Interface edits in a minibinder against a DUF2513 domain-containing protein

Target, a DUF2513 domain-containing protein from Pseudomonadota: MRRDPDLEREILLAIESYDGEAAPGYANLGDLGAARIQVNYQVRLLDEAGLIFAVDAETMGDRFAMLPIRLTMAGHEYLDTIRDEEVWRRTKEGARAVGSFSLATLGALARGLVREKIRKHTGVEVDL

Starting binder, 64 residues: MKSSEERIAELEKALKDVQYQYQLVAELFAESSDEEKQAQYEQAMGEIEQRIAELRAKLERELQ

The site comprised target strands bearing Phe53, Val55, Asp56, Leu67, Ile69 and Arg70, together with helical Tyr18 and Asp19 and nearby loops. Below, target residues are labelled as such, and all others belong to the binder.

On binder helix 1, Gln21 met target Tyr18 and Leu67, and Leu28 met target Ala57. On helix 2, Tyr41 lay against target Val55 and hydrogen-bonded to the backbone of target Asp56, while Gln43 and Ala44 covered target Phe53. Lys37, Glu47 and Arg51 formed salt bridges with target Asp56, Arg70 and Asp19, respectively. All structures and outcomes were computed predictions, with nothing measured in a laboratory. Each design was compared with its parent, the best design up to that point.

1. Q40R+K58R was predicted to be tolerated, and the parent was kept. Where Gln40 had only grazed the strand, Arg40 formed a salt bridge with target Asp47 and engaged target Phe53 and Ala54. Arg58 merely brushed a target loop, and Lys37 lost its packing against target Asp56. The added contacts brought no net benefit.

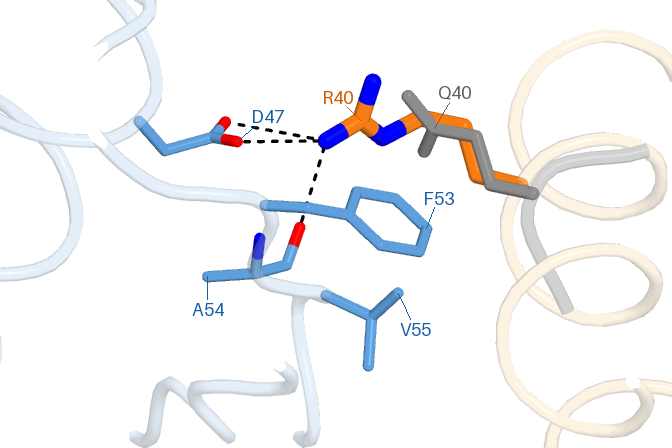
Q40R beside target Asp47, Phe53, Ala54 and Val55, with the old side chain gray, the new one orange and target residues blue. Each close-up shows one of several predicted models, with close polar atoms joined by dashes; the text follows the consensus of the predictions, so the two can differ.

2. A14M+R51W ranked worse. The binder shifted, with Trp51 resting on target Pro24 and Ile69 and Met14 reaching target Ala22. These nonpolar contacts may have been poor compensation for the lost pairing of Arg51 with target Asp19.

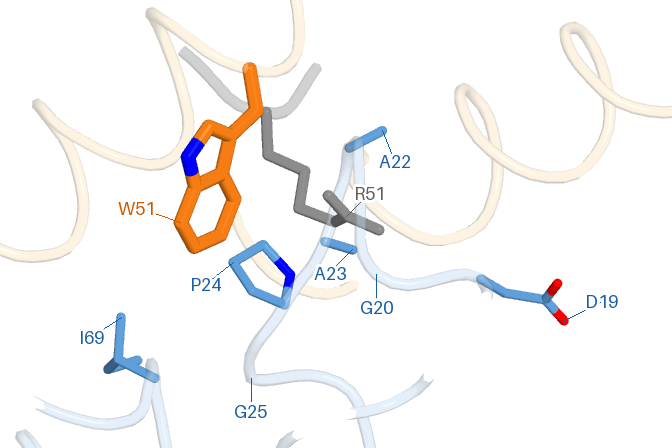
R51W with target Asp19, Pro24 and Ile69.

3. D17N+Y41W was predicted to diminish binding. Trp41 reproduced the tyrosine's contacts with target Val55 and Asp56, and position 17 stayed peripheral. Elsewhere, Ala44 and Ile48 gained packing while Lys37 and Glu47 lost some, so the contacts offered no clear explanation.

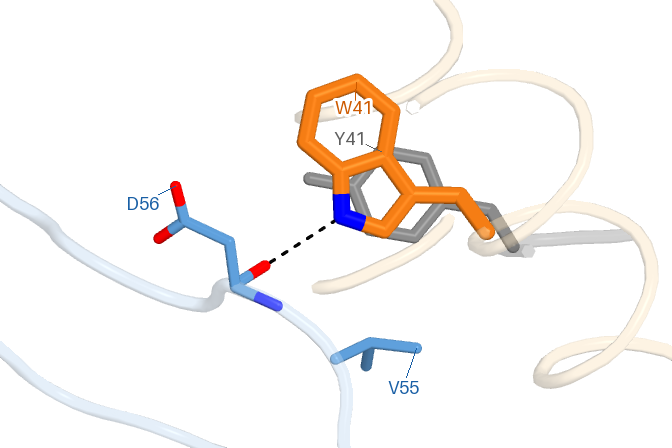
Y41W with target Val55 and Asp56.

4. With Q40V+Q43N, the modelled interaction got weaker. Val40 remained marginal, and Asn43, one methylene shorter than glutamine, scarcely reached target Phe53. Reduced cover of that ring, with lost packing at Lys37, may have outweighed gains at Gln21 and Leu24.

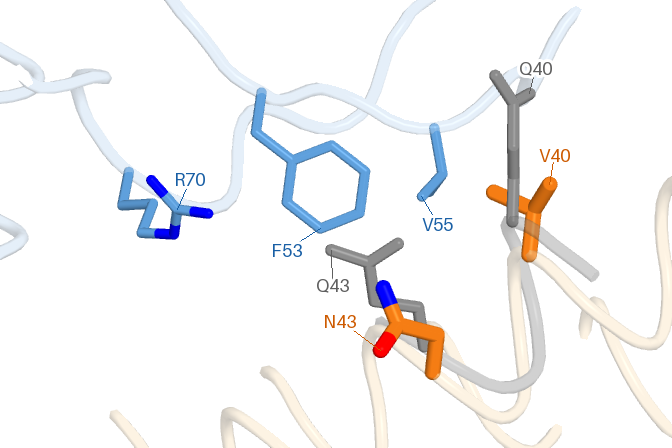
Q40V+Q43N with target Phe53, Val55 and Arg70.

5. The predicted effect of Y41K+K58R was negative. The binder adopted a different pose, in which Lys41 only skimmed target Arg111 and Arg58 had no stable partner. The tyrosine's hold on target Val55 and Asp56 was gone, suggesting that its ring had helped position the binder.

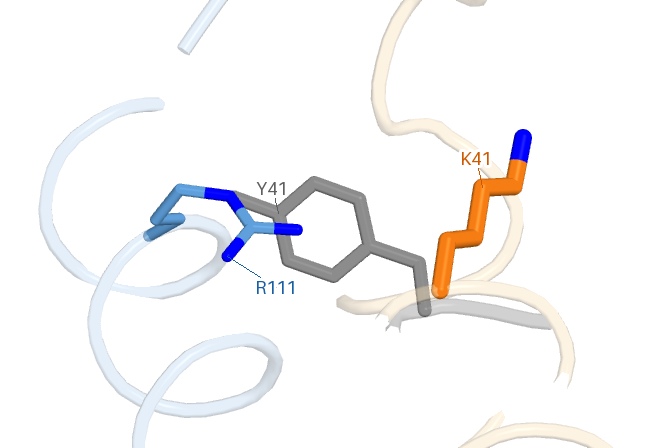
Y41K near target Arg111, with the old binder superposed on the new pose.

6. Y41Q+R51W ranked far worse. The binder could not be placed reliably, so no new contacts could be read. The edits replaced residues that had held separate parts of the site, target Val55 and Asp19, plausibly removing two anchors at once.

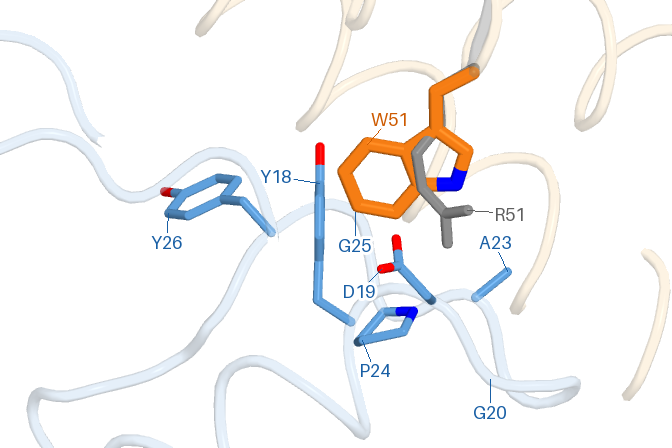
R51W superposed on the parent's pose, near target Tyr18, Asp19 and Pro24.

7. V18L+E47D was predicted to be severely damaging. Asp47 kept the salt bridge to target Arg70 but packed against target Ile69 instead of target Phe53 and Arg70. Leu18, like valine, made no lasting contact. These modest changes did not explain so large a loss.

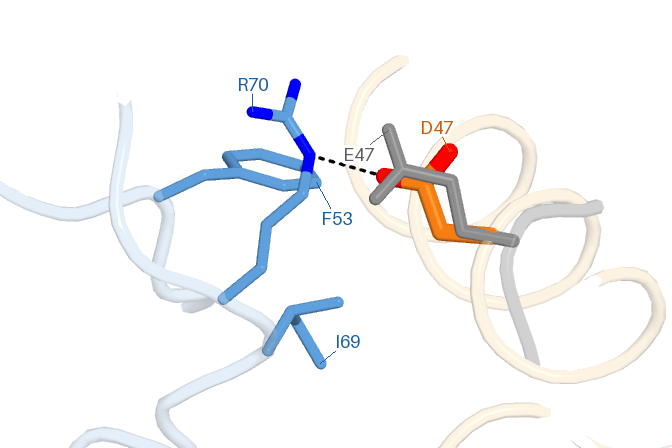
E47D with target Phe53, Ile69 and Arg70.

8. V18N+K58R was predicted to boost binding and became the parent. Two previously unengaged positions now reached the target: Asn18 hydrogen-bonded to the backbone of target Tyr18, while Arg58 bonded to that of target Asp19 and paired with target Glu21. Ile48 and Arg51 gained contacts with target Ile69, although Arg51 lost its salt bridge. Hydrogen-bond donors appeared to suit this acidic helix end. Since K58R had brought no gain in design 1, it may have needed Asn18 alongside it.

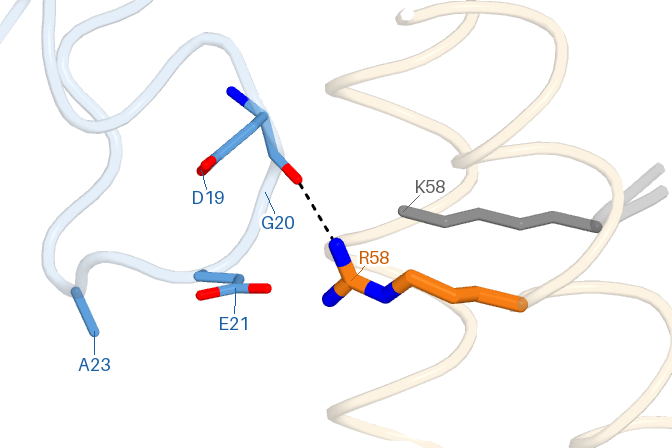
K58R with target Asp19, Gly20, Glu21 and Ala23.

9. Q21V+Y41R ranked far worse than the new parent. Gln21 had hydrogen-bonded to the backbone of target Pro68, whereas Val21 lay against target Pro24 in a shifted pose. Arg41 retained the tyrosine's contacts, but Asn18, Ile48 and Arg51 each lost one, and Glu10 approached the like-charged target Glu21. The penalty probably reflected this wider displacement.

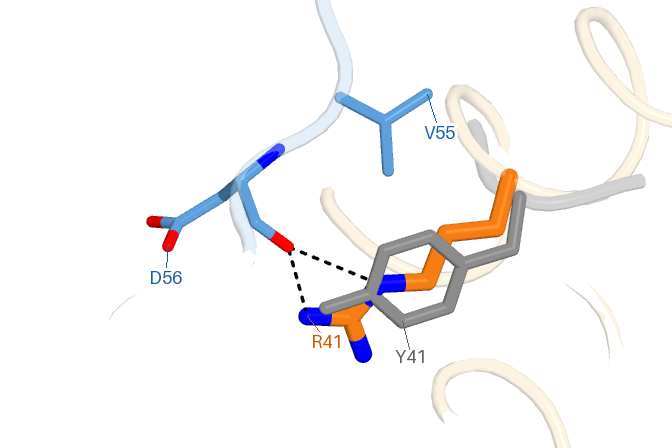
Y41R with target Val55 and Asp56.

10. R51M+R58H made the modelled interaction much weaker. Met51 touched only target Gly20, His58 found no partner, and the binder moved, disengaging Asn18 and Ile48. Both arginines had faced the acidic stretch around target Asp19 and Glu21, where their charge and hydrogen bonds were probably missed.

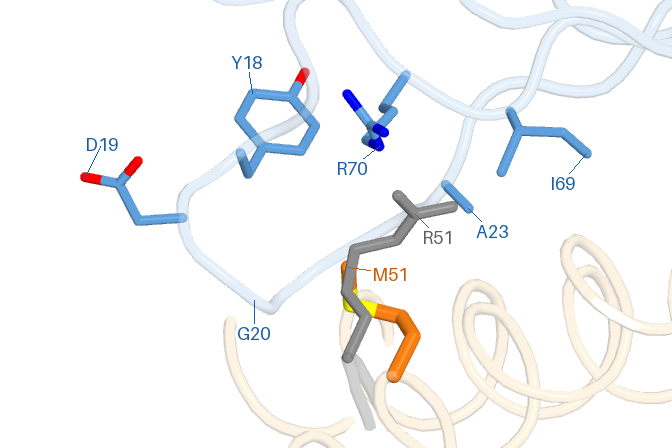
R51M with target Tyr18, Asp19, Gly20 and Ile69.

11. For Q21L+E47L, the predicted effect was strongly negative. No dependable pose emerged. Leucine could reproduce neither the hydrogen bond from Gln21 to target Pro68 nor the salt bridge from Glu47 to target Arg70, though this design could not separate the two losses.

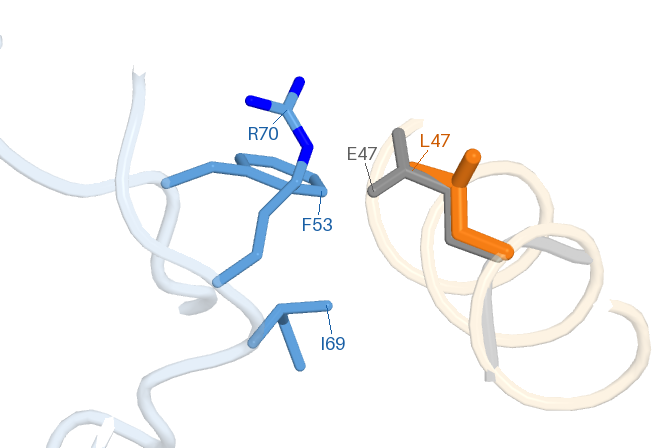
E47L superposed on the parent's pose, near target Phe53, Ile69 and Arg70.

12. V25S+L55R was predicted to be damaging. Position 25 stayed marginal. Leu55 had rested on target Asp19, whereas Arg55 bonded to the backbone of target Tyr18. Although Gln21 gained contacts, Asn18 and Arg58 lost their polar ones, suggesting that the added arginine competed for the same short stretch of target.

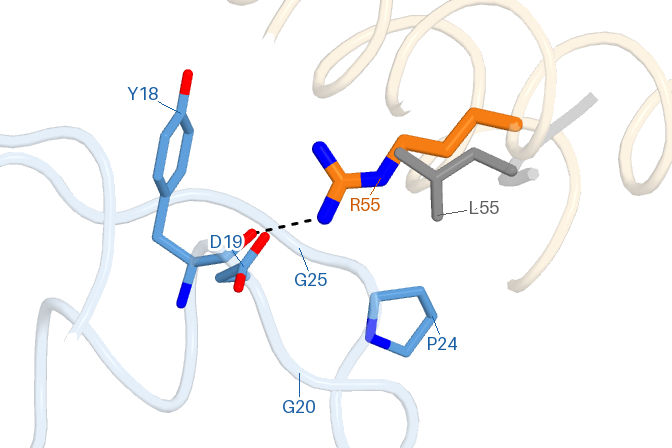
L55R with target Tyr18, Asp19 and Gly20.

13. E10S+E47D ranked about level with the parent and was not carried forward. Position 10 remained peripheral, and Asp47 gave up packing but preserved the salt bridge to target Arg70. Charge thus seemed to matter more than length here, and the loss in design 7 may have depended on Leu18 or the earlier parent.

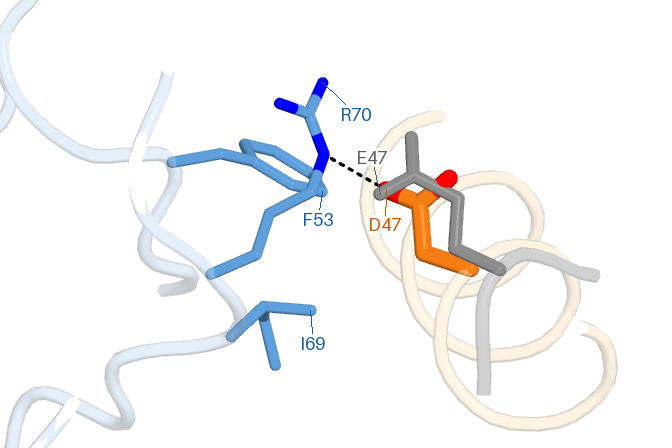
E47D beside target Phe53, Ile69 and Arg70.

14. I48G+R58L was predicted to diminish binding. Gly48 had no side chain to set against target Ile69, and Leu58 lost the polar links to target Asp19 and Glu21. The pose shifted, costing Asn18 and Arg51 contacts too. Either edit could have contributed, and glycine may also have loosened the helix.

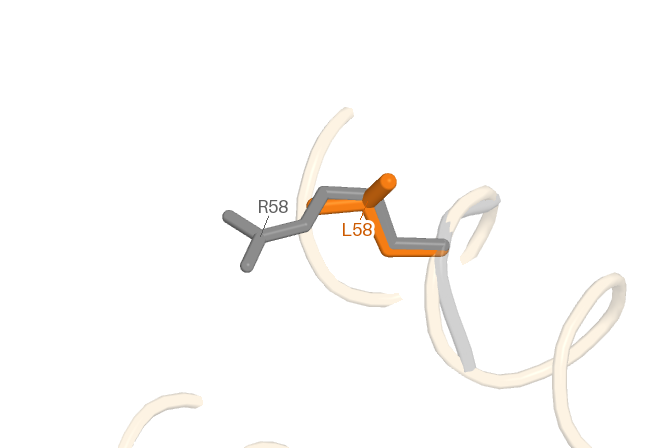
R58L with the old binder superposed on the new pose and no target residue near enough to draw.

15. The modelled interaction weakened with N18V+L24K. Restoring valine removed the hydrogen bond to target Tyr18, and Lys24 only grazed target Leu67, where leucine had packed. Ile48 lost its packing and Arg58 its salt bridge, consistent with support from Asn18, although L24K may have shared responsibility.

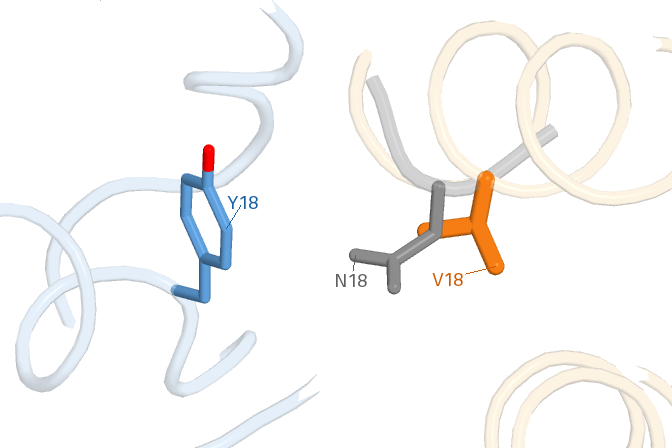
N18V with target Tyr18.

16. D17E+E47R ranked far worse. Arg47 left target Arg70 to pair with target Asp19, and the previously free position 17 bonded to the backbone of target Tyr26. Asn18, Ile48 and Arg51 lost contacts as the binder moved. Repulsion between Arg47 and target Arg70 plausibly drove the rearrangement.

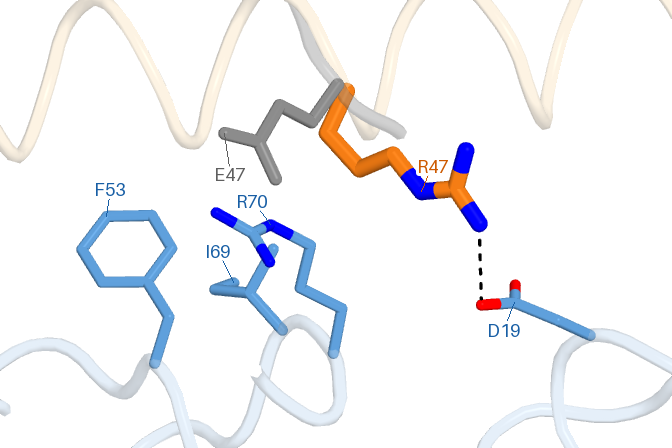
E47R with target Asp19, Phe53, Ile69 and Arg70.

17. Y41R+Q43F was predicted to be highly damaging. The complex was too uncertain for contacts to be assigned. In the parent, these positions had covered target Val55 and Phe53. The result matched the other losses involving Tyr41, but the bulkier Phe43 could also have interfered.

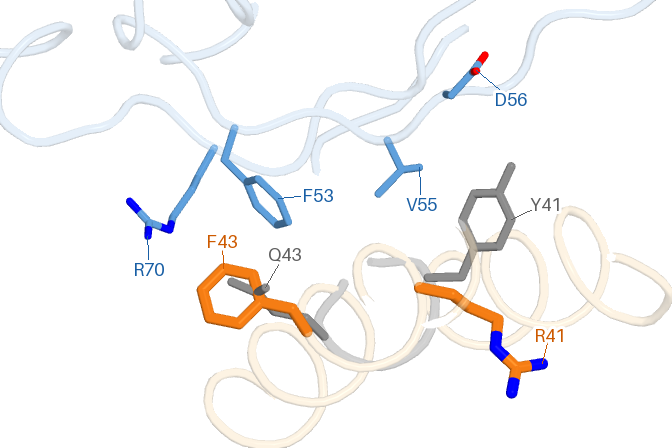
Y41R+Q43F superposed on the parent's pose, near target Phe53, Val55, Asp56 and Arg70.

18. Q21L+L28I was predicted to be advantageous and was retained. Leu21 exchanged the hydrogen bond to target Pro68 for packing against target Tyr18 and Leu67, while Ile28 kept the contact with target Ala57. A nonpolar fit at position 21 was the likelier cause, though it was not isolated. This also pointed to E47L as the main liability in design 11.

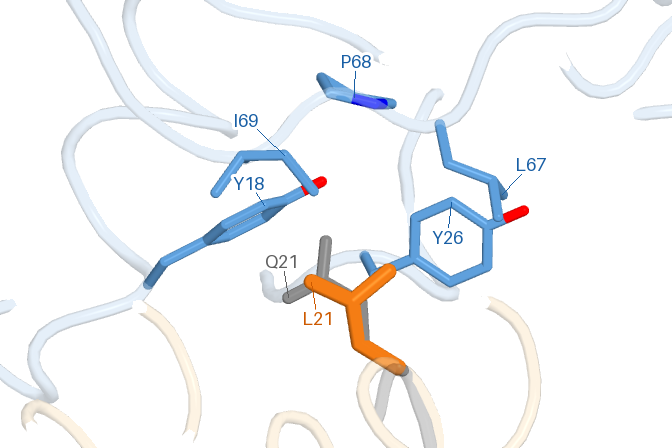
Q21L with target Tyr18, Leu67 and Pro68.

The best design overall was design 18, which carried V18N+Q21L+L28I+K58R and ranked far better than the start. Its interface was confidently predicted and also included a hydrogen bond from Lys2 to the backbone of target Glu21.

Final binder: MKSSEERIAELEKALKDNQYLYQLVAEIFAESSDEEKQAQYEQAMGEIEQRIAELRARLERELQ

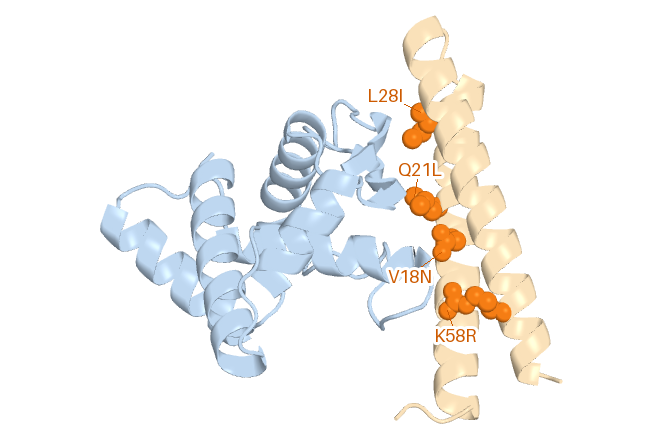
The final complex, with the target pale blue, the binder pale orange and side chains differing from the start shown as orange spheres.

The predictions favored a binder that covered the target's nonpolar strand surface and met its edges with complementary polar groups, although paired edits left individual roles inferred. The preferred cover consisted of Tyr41 on target Val55, Gln43 and Ala44 on target Phe53, Ile48 on target Ile69, and aliphatic residues at 21, 24 and 28 along target Tyr18, Leu67 and Ala57. At the edges, the predictions favored an acid at 47 facing target Arg70, with Asn18, Arg51 and Arg58 along the target stretch from Tyr18 to Glu21. They disfavored designs that replaced Tyr41 or Arg51, removed or reversed the charge at 47, shortened position 43 or 48, or crowded in another arginine at 55. New contacts did not pay off when they came with a shifted pose.